User: The target is a DUF86 domain-containing protein from Pseudomonadota: MRSDRLYLADILDAITLIEHWLSASDEDRFLGNELLQSAVLQKLATIGEAAARLSEETKRASQDVPWKEIIGFRNTAVHAYFSVDWRIVFVTAKDDLPALRFAVKRLLG

The starting design is a 73-residue minibinder: MTAEEYVEKARREIERIIELHGKVILKIIREGREDGASPEEIAEEVENTLAFAKKSIRHALGWLDKALEALAQ

Where does it sit on the target?

Advisor: Two binder helices lie across a mostly helical site. Helix 1 meets target N75, T76, H79 and the loop at A80. Helix 2 places F52 against target G72, F73, T76 and I88, hydrogen-bonds to target N75, and forms salt bridges with target K68, E69 and D96. All structures and binding outcomes here are computed, not measured.

User: Rate the binder mutation L20->V against the starting design: helps, hurts, or neutral?

Advisor: It is predicted to help. On helix 1, leucine rests against target A80, while the shorter valine meets target S83 instead. A compact side chain may fit this loop more comfortably. This mutant becomes the current lead.

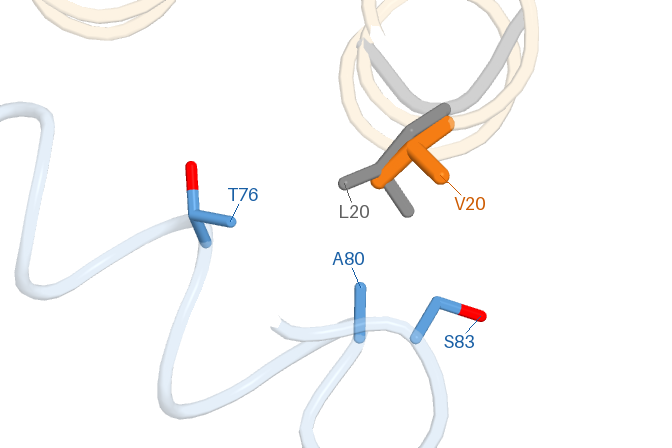
L20->V, with the old side chain in gray, the new one in orange, and target T76, A80 and S83 in blue. Throughout, dashed lines are the polar contacts of just the one model drawn; the description keeps to bonds found in a majority of the models.

User: Does the E45->V mutant bind more tightly or more loosely than the current lead?

Advisor: Far more loosely, by prediction, so the mutation is dropped. The glutamate on helix 2 hydrogen-bonds to target N75, whereas valine manages only a backbone hydrogen bond. Binder N48 gains contact with target K68, but that apparently cannot replace a polar side chain facing the N75 amide.

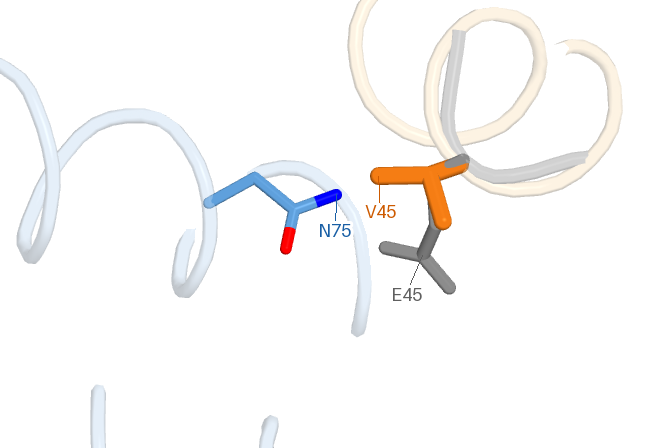
E45->V beside target N75.

User: Is E13->A better, worse, or the same for binding?

Advisor: Worse in the prediction, so E13 stays. This helix 1 glutamate lies near the like-charged target D85, and alanine makes no lasting target contact. Removing a repulsion ought to help, so that change does not explain the result. E13 does pair with target R87 in the starting design, but it is unclear whether that matters here.

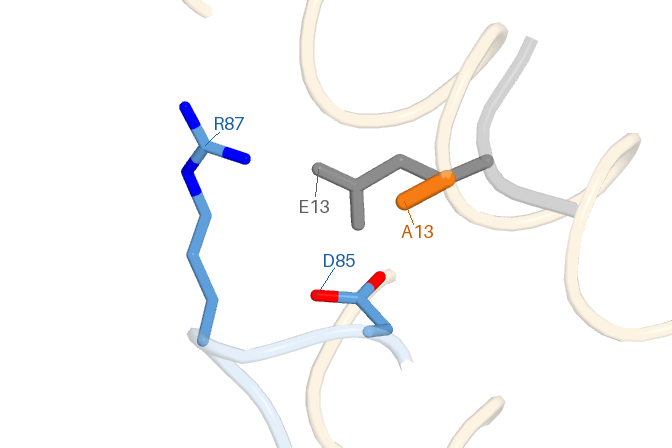
E13->A with target D85 and R87.

User: Claim: the E45->N mutant and the current lead bind about equally. True or false?

Advisor: False; the mutant is predicted to bind better, and N45 is carried forward. Like glutamate, asparagine hydrogen-bonds to target N75, but it is shorter and uncharged. Taken with the valine result, this suggests that the position needs a hydrogen-bonding side chain and has no need of a negative charge.

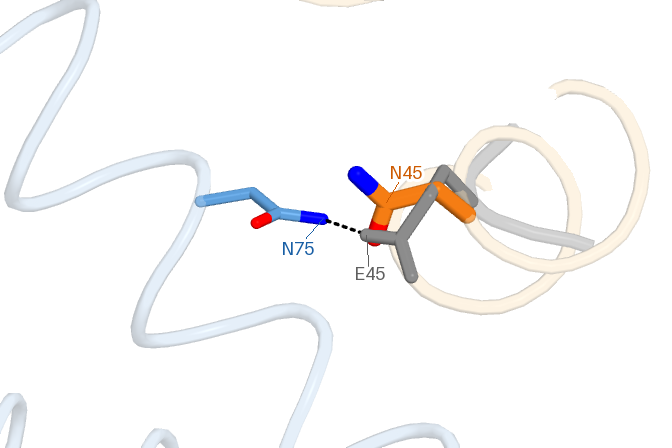
E45->N next to target N75.

User: Does F52->Y help, hurt, or make no difference?

Advisor: It hurts predicted binding, and the lead keeps F52. Both rings lie against target G72, F73 and T76, but tyrosine loses phenylalanine's contact with target I88. The added hydroxyl may be awkward beside that hydrophobic residue, with nothing making up for the lost packing.

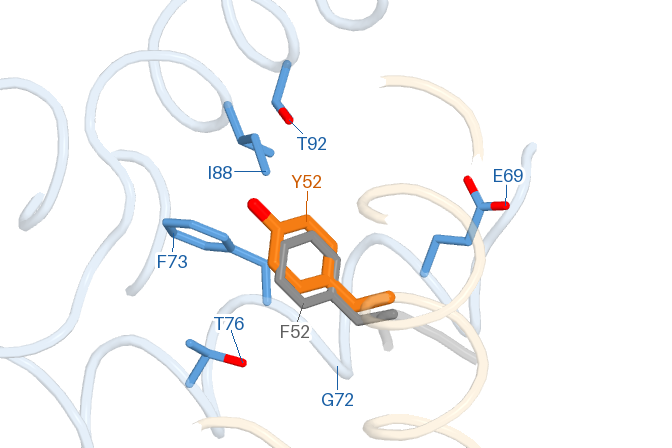
F52->Y among target E69, G72, F73, T76, I88 and T92.

User: Would V24->A make binding tighter or looser?

Advisor: Much looser, according to the prediction, so V24 remains. From helix 1, valine presses against target N75 and H79, while alanine only grazes H79. Valine's branches probably fill space that a lone methyl group leaves empty.

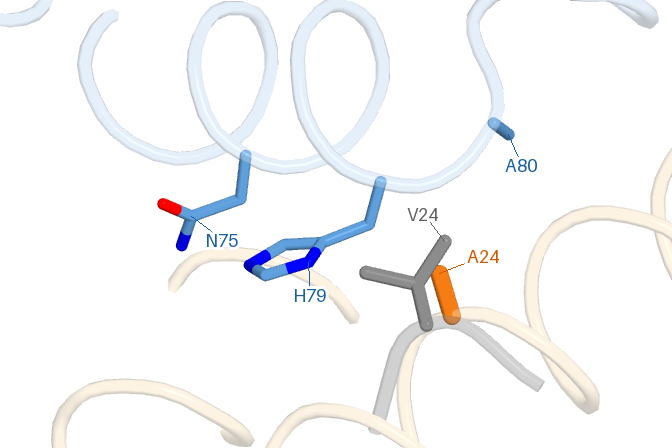
V24->A with target N75, H79 and A80.

User: Is the F52->Q mutant better than the current lead, worse, or the same?

Advisor: Its computed binding is far worse, and it is set aside. Glutamine still touches target G72 and F73 but gives up T76 and I88. Binder R16 gains a hydrogen bond to the backbone of target V84, without rescuing the mutant. A flexible polar chain seems a poor substitute for a broad ring on this patch.

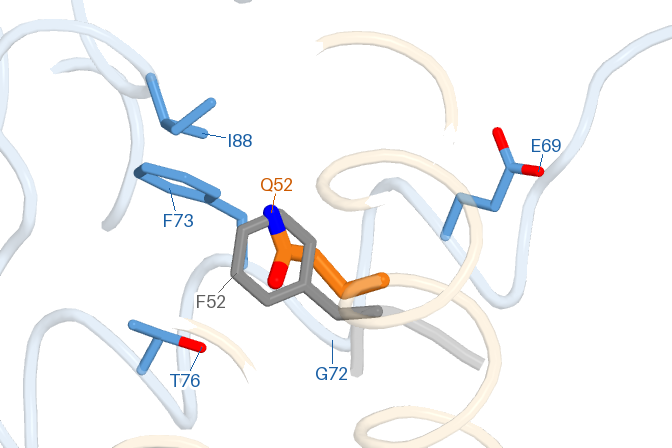
F52->Q amid target E69, G72, F73, T76 and I88.

User: Claim: I28->V/E31->M/E47->D/K55->S leaves binding about the same. True or false?

Advisor: False; this mutant is expected to bind worse, and the lead is unchanged. On helix 1, V28 keeps isoleucine's contact with target N75, and M31 rests on target H79, which glutamate only brushes. On helix 2, D47 preserves the salt bridge to target K68. S55 stays against target E69 and adds a hydrogen bond to it, but loses lysine's salt bridge to target D96.

Elsewhere, binder V24 gains contact with target T76, and binder H59 parts from target I88. The lost bridge and packing are plausible costs, but no single mutation can be blamed.

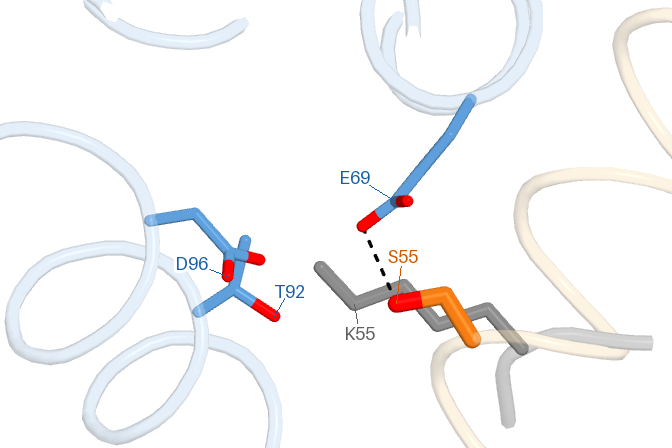
K55->S with target E69, T92 and D96.

User: Rate I28->V alone: helps, hurts, or neutral?

Advisor: It helps in the prediction and joins the lead. Valine touches target N75 as isoleucine does, while binder V24 now reaches target T76 and binder E31 hydrogen-bonds to target H79. The smaller side chain may let helix 1 settle more closely. This also suggests that the previous mutant's loss comes from its other mutations or their combination.

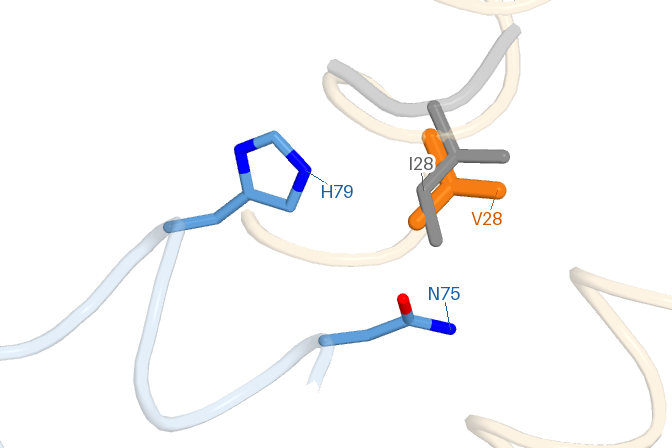
I28->V near target N75 and H79.

User: Does T49->M bind more tightly or more loosely than the current lead?

Advisor: Far more loosely, as modelled, so T49 stays. This helix 2 threonine hydrogen-bonds to target N75. With methionine, the binder cannot be placed reliably on the target, so there are no new contacts to interpret. Losing the hydroxyl and crowding the interface are both possible causes.

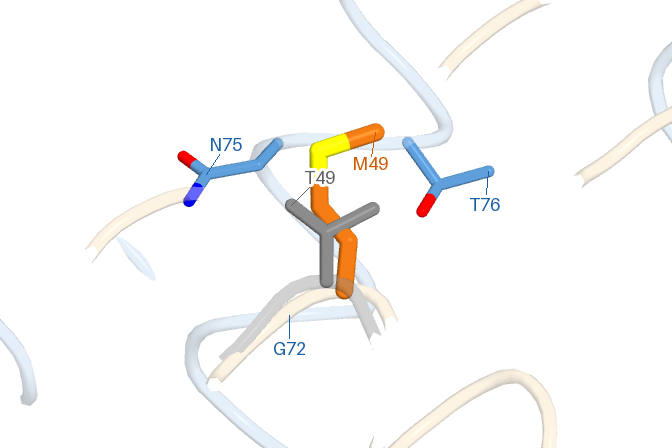
T49->M with target G72, N75 and T76.

User: Is E31->Q better, worse, or the same?

Advisor: About the same in predicted binding, and the lead keeps E31. Glutamate hydrogen-bonds to target H79, whereas glutamine has no consistent target partner. That bond appears to contribute little, perhaps because water can replace it.

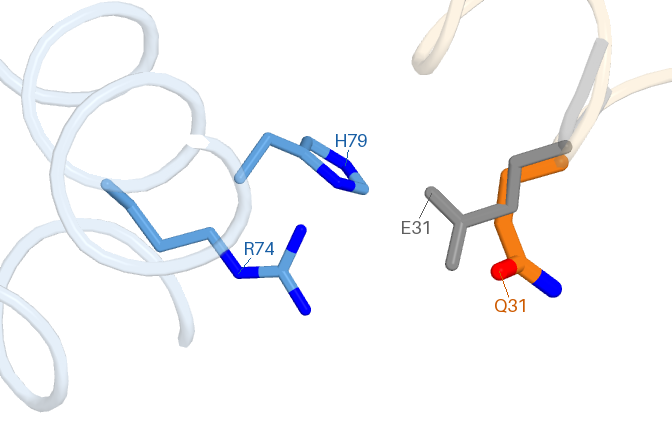
E31->Q beside target R74 and H79.

User: Claim: the F52->V mutant binds about as well as the current lead. True or false?

Advisor: False; it is predicted to bind far worse and is discarded. Valine keeps target G72 and F73 and picks up E69, but loses T76 and I88. Binder H21 also loses its hydrogen bond and packing with target T76. Binder K55 gains a salt bridge to target E69, and binder E13 is no longer close to target D85, yet these changes do not compensate. Hydrophobicity without a ring's reach seems insufficient at position 52.

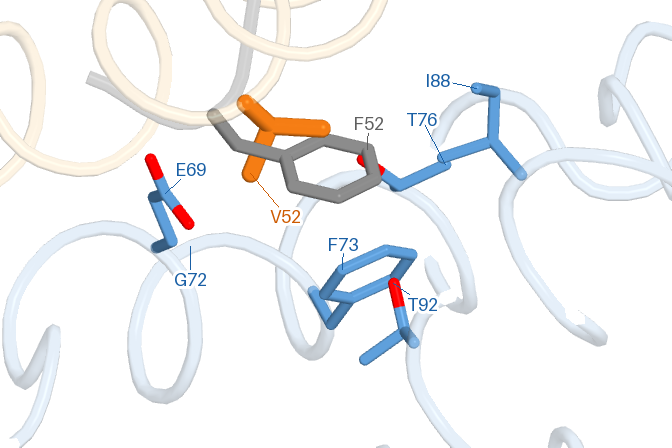
F52->V among target E69, G72, F73, T76, I88 and T92.

User: Rate F52->Y/K55->Y/H59->F/W63->E: helps, hurts, or neutral?

Advisor: It helps predicted binding, and all four helix 2 mutations enter the lead. Y52 again covers target G72, F73 and T76 without I88. Y55 trades lysine's contact with target E69 and salt bridge to D96 for packing against target I88. F59 keeps histidine's contact with target V91 and also reaches I88. Neither W63 nor E63 engages the target steadily. Meanwhile, binder E31 gains a salt bridge to target R74 and leans on H79, while binder H21 loses its packing against target T76.

Since F52->Y alone is unfavorable, context matters. The new rings at 55 and 59 may cover the hydrophobic surface that Y52 leaves open, though the gain cannot be assigned to any one mutation.

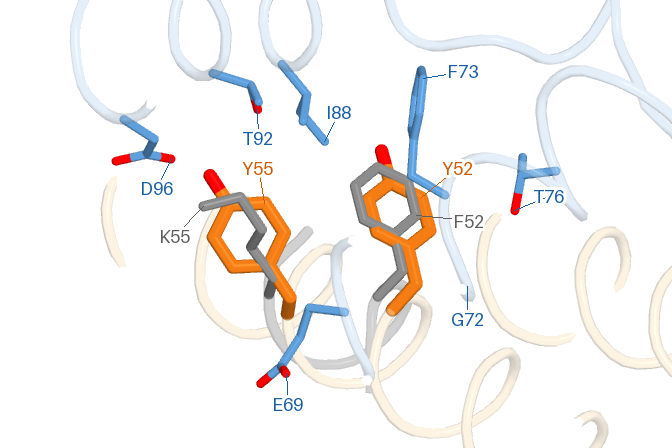
F52->Y/K55->Y with target E69, G72, F73, T76, I88, T92 and D96.

User: Does A60->K tighten or loosen binding?

Advisor: It is predicted to tighten it, and K60 is carried forward. Alanine on helix 2 has no stable target contact, but lysine reaches target D85 to form a salt bridge. Binder E63 also pairs with target R87, and binder E13 no longer sits close to D85. Better charge matching in this area is the likely benefit.

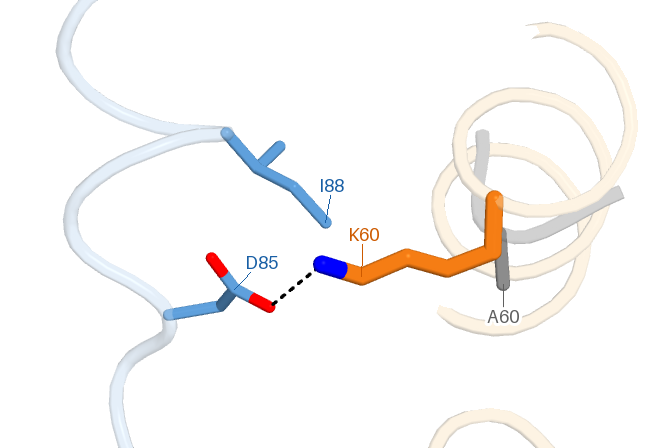
A60->K near target D85 and I88.

User: Is K27->E better than the current lead, worse, or the same?

Advisor: Computed binding is about the same, so K27 stays. On helix 1, lysine lies against target H79 and hydrogen-bonds to its backbone. Glutamate keeps only the packing, which suggests that neither the bond nor the sign of the charge matters much here.

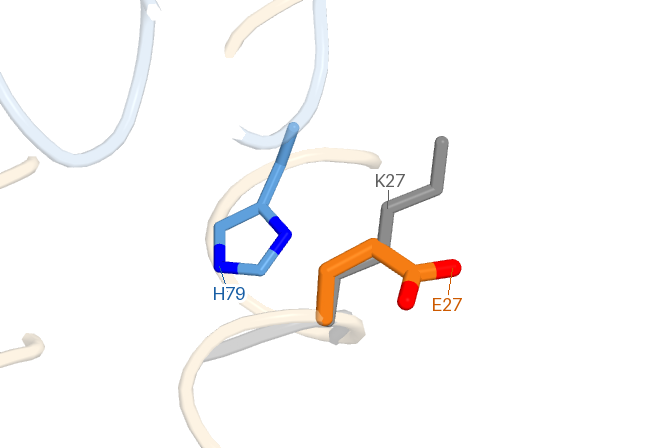
K27->E beside target H79.

User: Claim: the E44->A mutant and the current lead bind about equally. True or false?

Advisor: True, by prediction, and the lead keeps E44. This helix 2 glutamate sits near the like-charged target E56, while alanine makes no persistent contact. Any repulsion is probably weak or screened by water.

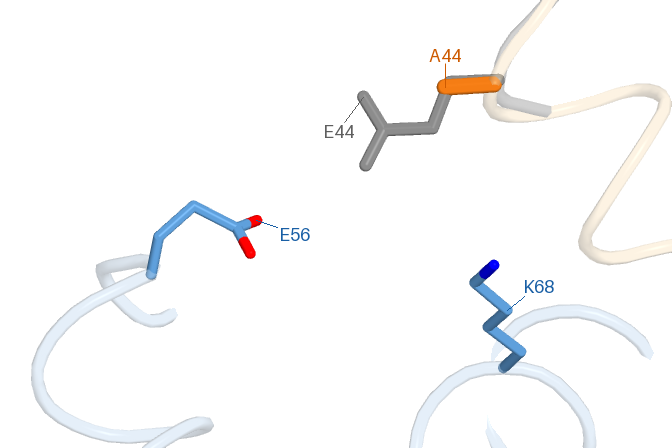
E44->A with target E56 and K68.

User: Does T49->V help, hurt, or make no difference?

Advisor: It hurts predicted binding greatly, so T49 is retained. Valine has nearly threonine's shape, with a methyl in place of the hydroxyl, and it touches target N75 without the hydrogen bond. Binder N45 loses its own bond to N75, and binder E31 loses its bridge to target R74. A new hydrogen bond from binder Y55 to target D96 does not offset this. Together with the methionine result, this points to the hydroxyl as the important feature.

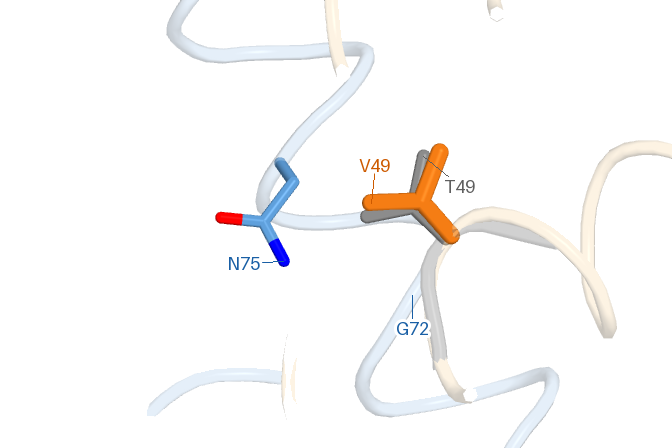
T49->V next to target G72 and N75.

User: Does the Y52->L mutant bind more tightly or more loosely than the current lead?

Advisor: Far more loosely in the prediction, so Y52 stays. Tyrosine lies on target G72, F73 and T76. With leucine, the binder adopts a different pose, and this residue meets target P66, E69, F73 and D96. A flat ring may be needed to seat the helix over target G72, which has no side chain.

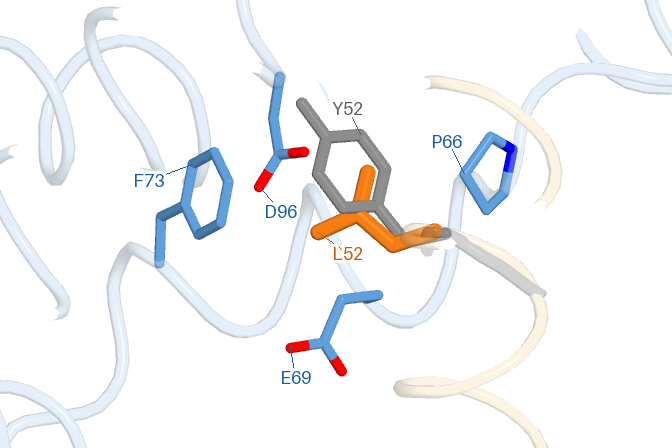
Y52->L, with the old binder laid onto the new pose, near target P66, E69, F73 and D96.

User: Which design comes out best overall?

Advisor: The one carrying L20->V/I28->V/E45->N/F52->Y/K55->Y/H59->F/A60->K/W63->E. It is predicted to bind far better than the starting design, and its interface is modelled with confidence.

Its sequence is: MTAEEYVEKARREIERIIEVHGKVILKVIREGREDGASPEEIAENVENTLAYAKYSIRFKLGELDKALEALAQ

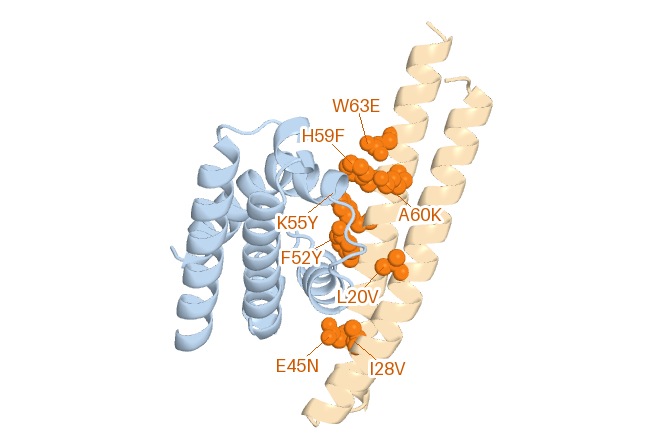
The whole final complex, with the target in pale blue, the binder in pale orange, and side chains that differ from the start as orange spheres.

User: What does this target want from a binder?

Advisor: The predictions favor an aromatic ring at binder position 52, over target G72, F73 and T76. Phenylalanine beats tyrosine as a single swap, but tyrosine works in a combination that includes binder Y55 and F59, which between them cover target I88 and V91. Target N75 is best served by short hydrogen-bonding partners, binder N45 and T49.

On helix 1, the predictions favor valine at 20, 24 and 28, against target S83, H79 and N75. Around this core, the best design pairs opposite charges: binder K60 with target D85, and likewise binder E31, E47, R58 and E63 with target R74, K68, E69 and R87. Of these, only K60 is shown to help by a single mutation. Binder positions 27, 31 and 44 tolerate the single swaps tried.

The predictions argue against non-aromatic residues at 52, nonpolar ones at 45 or 49, and alanine at 24 or 13.